Side-chain swaps in a nanobody against a bacterial peptidase M15A protein

An aspartate on a short helix sits in the middle of an acidic patch on the target, a bacterial peptidase M15A C-terminal domain-containing protein. Nearby lies a less polar surface around a loop histidine. The binder is a 115-residue nanobody, numbered sequentially and not by an antibody scheme. All structures and binding effects are a model's predictions, not measurements.

Target sequence: MITVNDYFMGRREQHPLALTPDIERRAERTVSVVNALLAKAMADGIHPVRNPNTGSAVSSGWRPPAINAATSGAAVNSRHMTGEAVDLYDPDGDIDDWLLSPNGQAALASVGLWMEHPSATKGWAHLQTVPPRSRNRVFYP

Starting binder: QVQLVESGGALVQPGGSLRLSCAASGFTLSNLNVRWYRQAPGKEREWVAGMYVPGGVKSYEDSVKGRFTISRDDARNTVYLQMNSLKPEDTAVYYCNVRYKRKYWGQGTQVTVSS

The two are predicted to dock like this:
């Protein structure tokens, strides 16, 4: 399970002028929805792993504009900036493999999450609460 | 008995080529995602390449793109990593990984690139 503090990664305190009430509200929903997904994953034997660099299962949560601009490969209008995406630490690909399975796809649909295809997410699993332009449950960047 | 066995690691000169194999027994690889990892001395294990189902989409770590190719031979129940234009930085123990009900790793195969 992840917390709202895990999601914000101390960035609310470091970037207070970038934070809005809408970002806080969306982040709380993202955490809630992701935890619902993780409960289903854990029932299937998939357990989140702590990222040693961030101290939680979150590799990247909210990205204020300065952090997003400094992040290699990040989209200019990334859903991380709006509180609508999370990267979960996935060093061995266990989360991504479960997400691609029939049970994972059903779980994503039931909680309202979309995933980036693992070919683009080496070492993490990207989840977002907003559908991609394609509207496919599994999308490519 | 479910097992993965890597092979094909060797000592080669810079610019050389190797083909690694990951052979599965006790289960079928063709419907599973397969990943190659490597671990150099004193470093954490890092992802190198993956092949995903359905569709057989392939993905590579940036430093190996264009040099390494992952492929699969379903008749031999084996995944390959063709490594060309090898560099000293590619020196590592190479592992394959799948999830079949639970995670399986092979024992690793040593690749050494040295003049």
């Amino acid at each position: 399970m992840i917390t709202v503090n895990d999601y914000f990664m101390g960035r609310r305190e470091q970037h207070p002028l970038a934070l809005t009430p809408d970002i806080e509200r969306r982040a709380e929903r993202t955490v809630s929805v992701v935890n619902a997904l993780l409960a289903k994953a854990m029932a299937d034997g998939i357990h989140p792993v702590r990222n040693p660099n961030t101290g939680s299962a979150v590799s990247s949560g909210w990205r204020p504009p300065a952090i997003n601009a400094a992040t290699s490969g990040a989209a200019v209008n990334s859903r991380h900036m709006t509180g609508e995406a999370v990267d979960l630490y996935d060093p061995d690909g266990d989360i991504d493999d479960w997400l691609l399975s029939p049970n994972g796809q059903a779980a994503l649909a039931s909680v309202g999450l979309w995933m980036e295809h693992p070919s683009a997410t080496k070492g993490w699993a990207h989840l977002q609460t907003v559908p991609p332009r394609s509207r496919n449950r599994v999308f490519y960047p | 008995q479910v097992q993965l066995v890597e092979s094909g690691g060797a000592l080669v000169q810079p610019g050389g080529s190797l083909r690694l194999s990951c052979a599965a027994s006790g289960f079928t690889l063709s419907n599973l995602n397969v990943r190659w990892y490597r671990q150099a001395p004193g470093k954490e294990r890092e992802w190198v390449a993956g092949m995903y189902v359905p569709g057989g989409v392939k993905s590579y770590e940036d430093s190996v793109k264009g040099r390494f190719t992952i492929s699969r031979d379903d008749a031999r129940n084996t995944v390959y990593l063709q490594m060309n234009s090898l560099k000293p930085e590619d020196t590592a123990v190479y592992y394959c990984n799948v999830r079949y009900k639970r995670k399986y790793w092979g024992q690793g195969t040593q690749v050494t690139v040295s003049s």

At the start, the binder's CDR1 meets target Asp97, and its CDR3 pairs with target Asp92 and Asp94. CDR2 covers target His117 to Ser119, while framework residues Tyr37, Trp47 and Trp105 also reach the target. Each round alters the working design, the best binder so far.

Round 1 makes two CDR2 swaps, Y52F and P54Y. Tyr52 rests on target His117, Pro118 and Ser119, while Pro54 has no lasting contact. Compared with the start, the variant is predicted to bind better, and it becomes the working design. Phe52 keeps the same partners, so the hydroxyl appears dispensable. Tyr54 lies against target Leu100, His117 and Val138, and its backbone hydrogen-bonds to His117. Binder Val57 also gains target Tyr140, and binder Asn97 bonds to the backbone of target Asp92. Covering more nonpolar surface probably helps, although neither swap is tested alone.

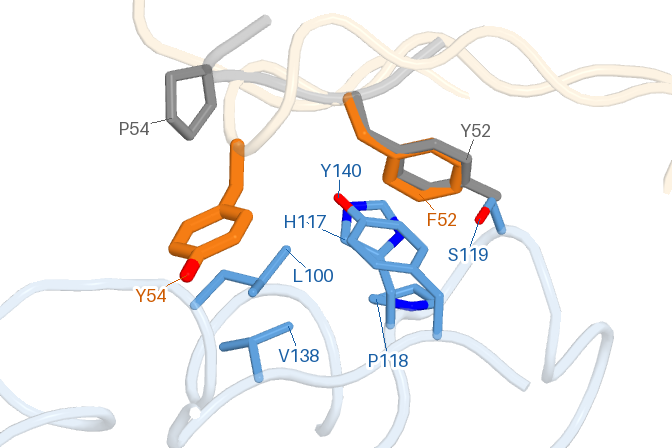
Y52F and P54Y near target Leu100, His117 and Val138, with old side chains gray, new ones orange and target residues blue. These views use one predicted model apiece and draw its polar contacts as dashes; the discussion ignores those that don't recur across predictions.

Round 2 combines Y54W with K103R in CDR3. Tyr54 covers target Leu100, His117 and Val138, and Lys103 lies against target Asp92 and Asp94, forming a salt bridge with the former. With these swaps, binding is expected to improve, and both are kept. Trp54 adds target Gln105. Arg103 forms salt bridges with target Asp94 and Asp97 and hydrogen-bonds to the backbone of Asp92 and Gly93, while binder Asn97 loses its bond. Both the larger ring and arginine's multiple hydrogen-bond donors may contribute.

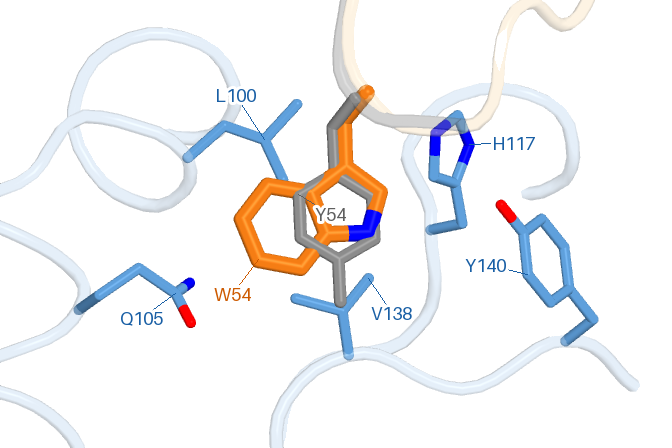
Y54W beside target Leu100, Gln105, His117 and Val138.

Round 3 introduces V57E and S59E in CDR2. Val57 touches target His117, Ser119 and Tyr140, and Ser59 hydrogen-bonds to the backbone of target Ser119. The pair greatly weakens predicted binding, and the variant cannot be placed reliably. Two added negative charges plausibly suit this acidic site poorly.

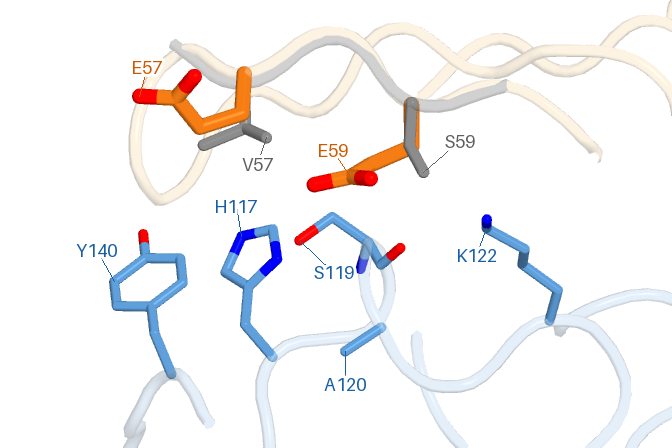
V57E and S59E overlaid on the earlier pose near target His117, Ser119 and Tyr140.

Round 4 tries N33Y in CDR1 with W54Q. Asn33 hydrogen-bonds to target Asp97, and Trp54 covers the patch around target Leu100 and His117. Set against the working design, modelled binding is far worse. The binder adopts a different pose, with Gln54 at target Ala43, Asp44 and Asn103, and Tyr33 at target Gly45, Ile46, Asp94 and Asp97. These contacts apparently cannot replace those of the earlier arrangement.

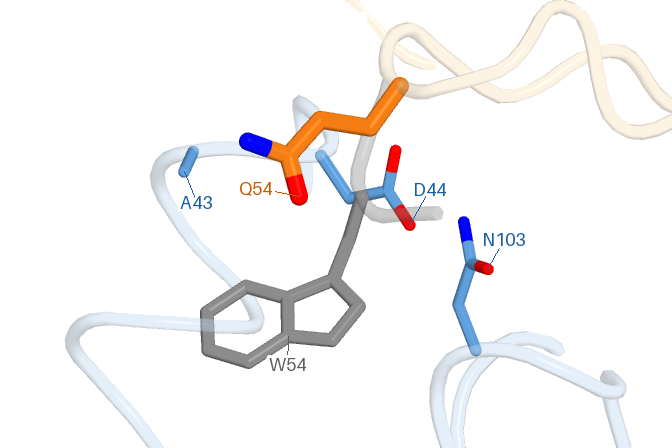
W54Q near target Ala43, Asp44 and Asn103, with the earlier binder overlaid on the variant's pose.

Round 5 makes W54Y, K58L and S59Y in CDR2. Trp54 touches target Leu100, Gln105, His117 and Val138, Lys58 has no regular partner, and Ser59 bonds to target Ser119. If these swaps are introduced, binding is expected to weaken. Tyr54 keeps its backbone bond but no longer packs against target Gln105 or His117. Leu58 stays clear of the target, and Tyr59 hydrogen-bonds to target Lys122. Binder Arg35, Tyr37 and Val57 lose contacts with target Gly93, Pro91 and Ser119, respectively. The smaller ring at 54 is one possible cause.

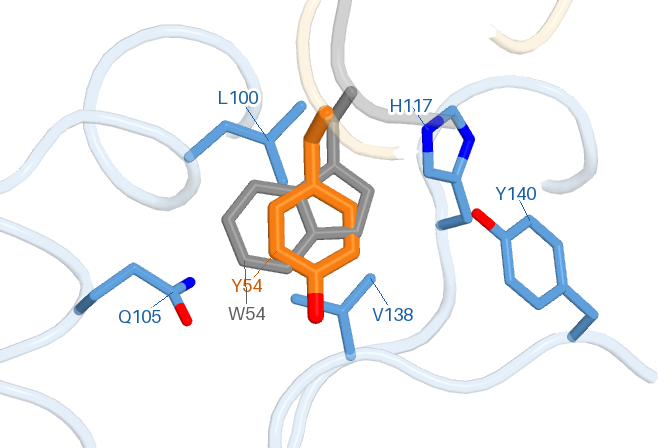
W54Y beside target Leu100, Gln105, His117 and Val138.

Round 6 pairs R35Q in CDR1 with W54H. Arg35 touches target Gly93 and forms a salt bridge with target Asp97, while Trp54 covers target Leu100 and its neighbors. The swaps sharply reduce computed binding and leave no dependable pose. Losing a charge pair, a broad ring or both could account for this.

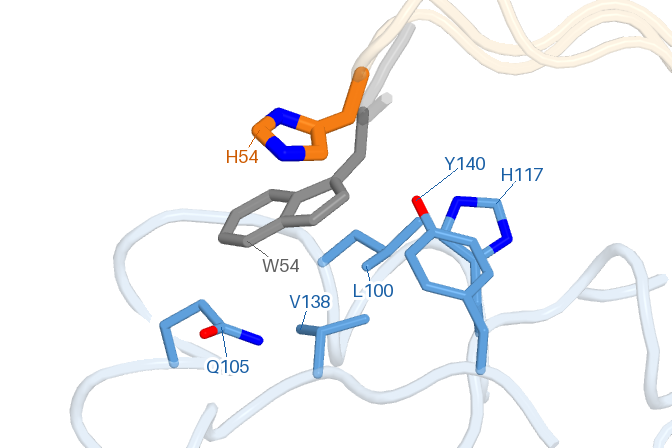
W54H overlaid near target Leu100, His117 and Val138.

Round 7 brings in R35H, F52Q and S59Q. Arg35 pairs with target Asp97, Phe52 lies over target His117 to Ser119, and Ser59 bonds to that same serine. The variant is predicted to bind far worse than the working design, and its placement is uncertain. Histidine is shorter than arginine and mostly neutral, and glutamine lacks phenylalanine's flat face, so both parts of the interface may suffer.

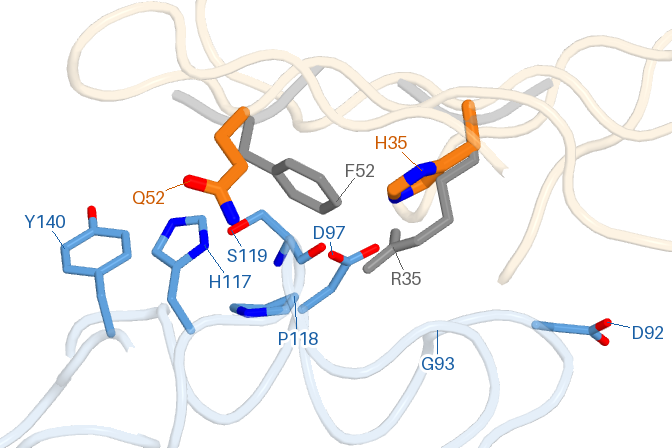
F52Q and R35H overlaid near target Asp97, His117 and Pro118.

Round 8 tests S59R with R103Y. Ser59 contacts target Ser119, and Arg103 bridges target Asp94 and Asp97. With both in place, binding is expected to fall steeply, and no clear pose emerges. Tyrosine cannot replace the salt bridges, though the long arginine at 59 may also fit badly.

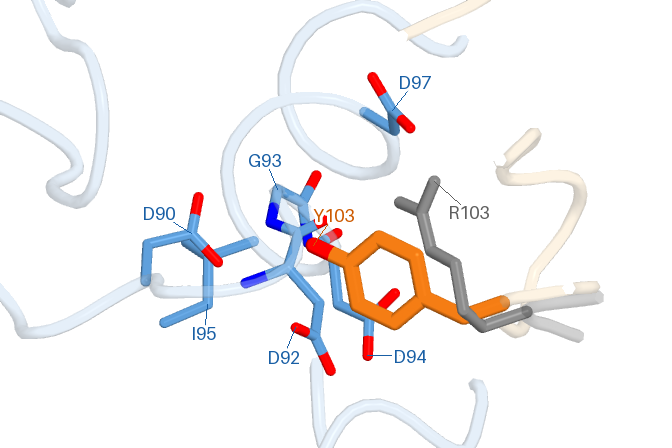
R103Y overlaid near target Asp92, Asp94 and Asp97.

Round 9 joins N33V to R99F in CDR3. Asn33 bonds to target Asp97, while Arg99 leans on target Ile46 and pairs with target Asp94. Together the swaps strongly weaken modelled binding, leaving no trustworthy contacts to inspect. Each removes a polar partner of an aspartate, and their effects cannot be separated here.

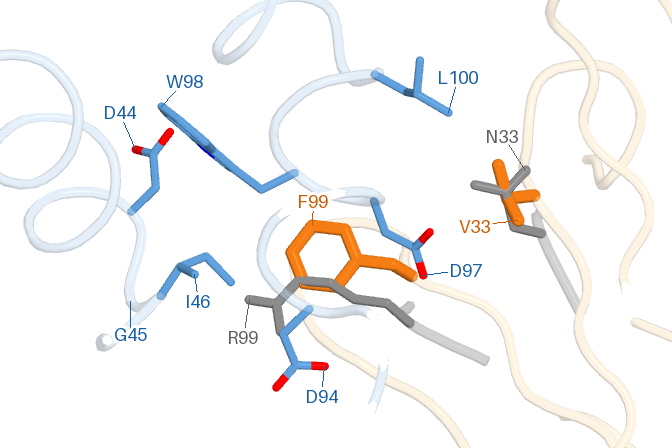
R99F and N33V near target Ile46, Asp94, Asp97 and Trp98.

Round 10 replaces two CDR3 arginines through R99K and R103Y. Both form salt bridges with target Asp94, and Arg103 also reaches target Asp97. Against the working design, computed binding is far worse, with no settled pose. Lysine preserves the charge at 99, so suspicion falls on R103Y, which is shared with round 8 but never isolated.

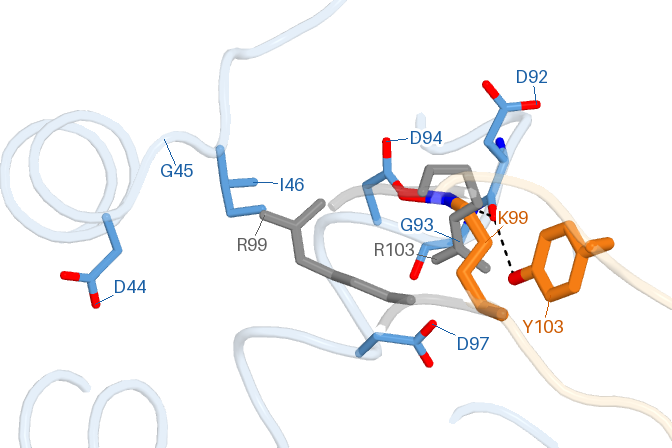
R99K and R103Y near target Ile46, Asp92, Asp94 and Asp97.

Round 11 combines N33Y with G55I in CDR2. Asn33 bonds to target Asp97, and Gly55 only grazes target Tyr140. If the binder takes these swaps, binding is predicted to weaken greatly. No reliable pose is available to explain why, although added bulk or the loss of glycine's flexibility could disturb the loops.

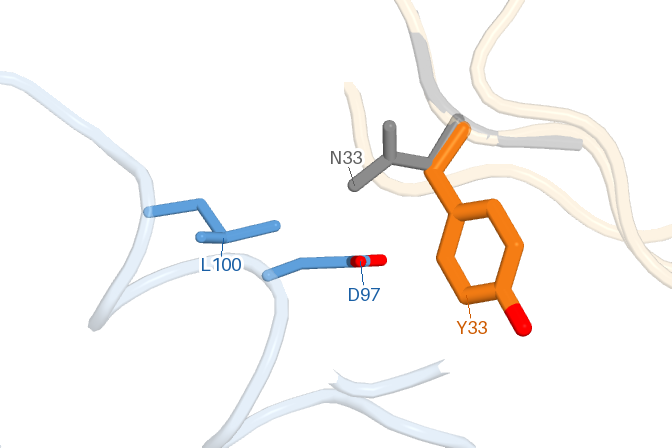
N33Y overlaid near target Asp97 and Leu100.

Round 12 makes K58L, S59Y and R99F. Lys58 has no regular partner, Ser59 bonds to target Ser119, and Arg99 contacts target Ile46 and Asp94. The combination strengthens predicted binding and becomes the working design. Phe99 gives up the salt bridge but nestles against target Ile46, Asp94, Asp97 and Trp98. Tyr59 lies against target Ser119 and Lys122, while Leu58 only brushes that serine. Binder Trp47 gains a backbone hydrogen bond and binder Glu61 a salt bridge, both with target Lys122, and binder Phe52 reaches target Leu100. Binder Arg35, Tyr37 and Val57 lose the same contacts as in round 5.

The added packing probably outweighs these losses. All three swaps appear in earlier, weaker variants, which suggests that W54Y in round 5 and N33V in round 9 are liabilities, or that these three help only together.

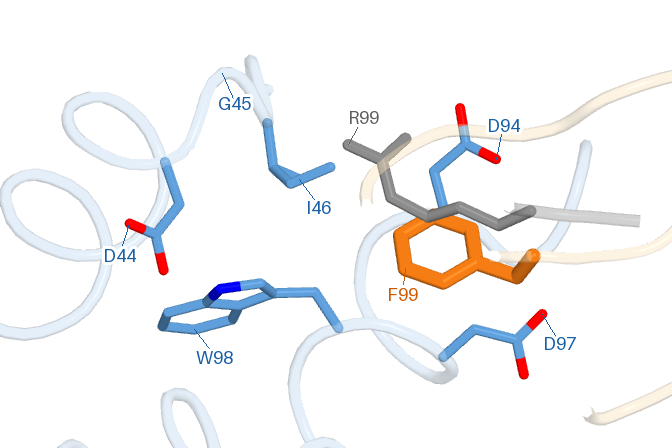
R99F beside target Ile46, Asp94, Asp97 and Trp98.

Round 13 applies G55I and Y59W. Gly55 skims target Tyr140, and Tyr59 rests on target Ser119 and Lys122. Compared with the new working design, the variant is predicted to bind far worse and has no convincing placement. G55I is shared with round 11 and may be responsible, though tryptophan could also be too large at 59.

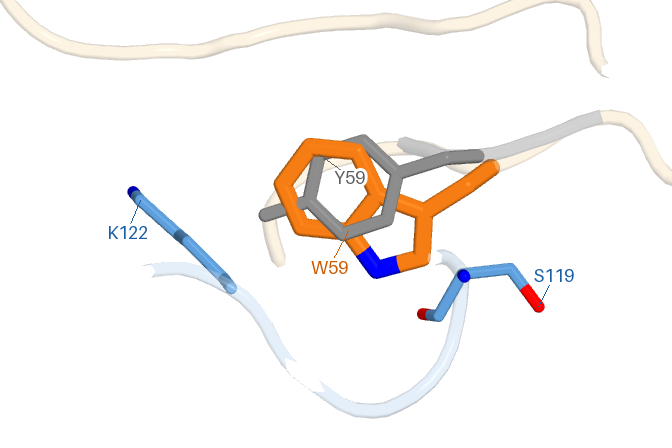
Y59W overlaid near target Ser119 and Lys122.

Round 14 tries L58K and Y59I. Leu58 has only marginal contact with target Ser119, whereas Tyr59 lies against it and target Lys122. With these swaps, binding is expected to drop sharply, and the pose is unresolved. A branched side chain may replace the ring poorly. Lysine at 58 is tolerated in earlier designs, but its effect here is unknown.

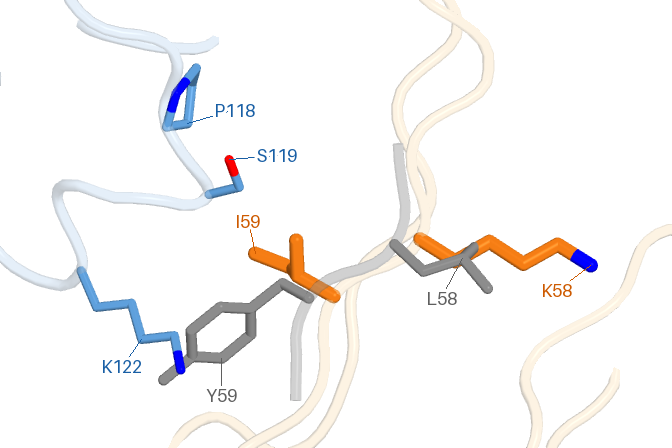
Y59I and L58K near target Pro118, Ser119 and Lys122.

Round 15 introduces R35L and F99K. Arg35 pairs with target Asp97, and Phe99 sits against target Ile46, Asp94, Asp97 and Trp98. The swaps greatly weaken computed binding, and the binder finds no definite position. A new charge at 99 apparently cannot offset the removal of both a salt bridge and a ring.

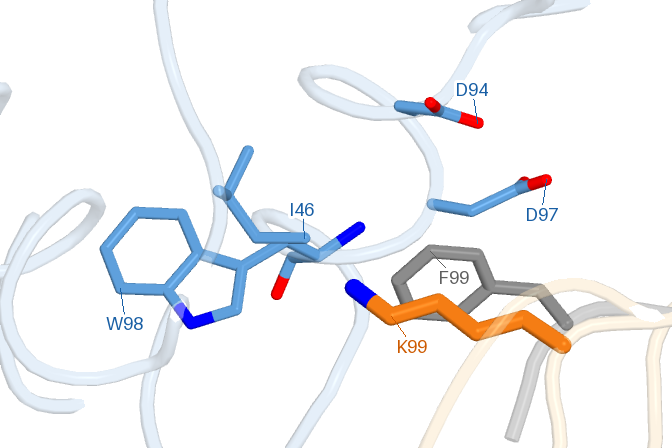
F99K overlaid near target Ile46, Asp94, Asp97 and Trp98.

Round 16 makes R35K and Y59F. Arg35 pairs with target Asp97, and Tyr59 touches target Ser119 and Lys122. Relative to the working design, modelled binding is far worse, again without a dependable pose. Charge and ring are both preserved, so arginine's reach and shape or tyrosine's hydroxyl may matter. The contacts do not settle which.

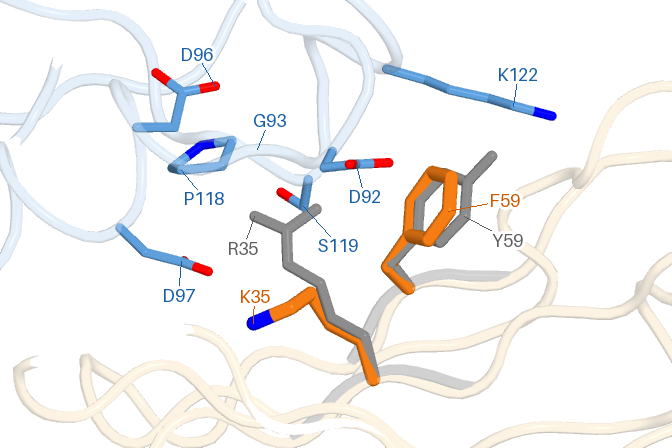
R35K and Y59F overlaid near target Asp97, Ser119 and Lys122.

The best design is that of round 12, which carries Y52F, P54W, K58L, S59Y, R99F and K103R. It is predicted to bind far better than the start, and its interface is modelled with confidence.

Final binder: QVQLVESGGALVQPGGSLRLSCAASGFTLSNLNVRWYRQAPGKEREWVAGMFVWGGVLYYEDSVKGRFTISRDDARNTVYLQMNSLKPEDTAVYYCNVFYKRRYWGQGTQVTVSS

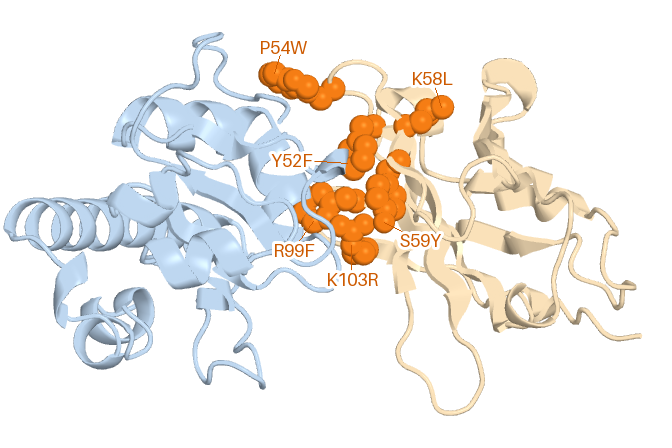
The final complex, with the target pale blue, the binder pale orange and side chains that differ from the start as orange spheres.

The predictions favor a binder that meets the target's acidic patch with Arg35, Arg103 and the small, polar Asn33, all converging on target Asp97. Around this center they favor aromatic side chains: Phe52 and Trp54 over target Leu100 and His117, Tyr59 against target Ser119 and Lys122, and Phe99 beside target Ile46 and Trp98. Binder Val57 adds packing, and the framework supports the interface through Tyr37 and Arg45 at target Asp92, and Trp47 and Glu61 at target Lys122.

The predictions disfavor variants that replace binder Asn33, Arg35 or Arg103, shrink the ring at 54, put isoleucine at 55, add glutamates at 57 and 59, or exchange Tyr59 even for another aromatic. Because every round changes several residues, these preferences are firmer for the combinations than for any single position.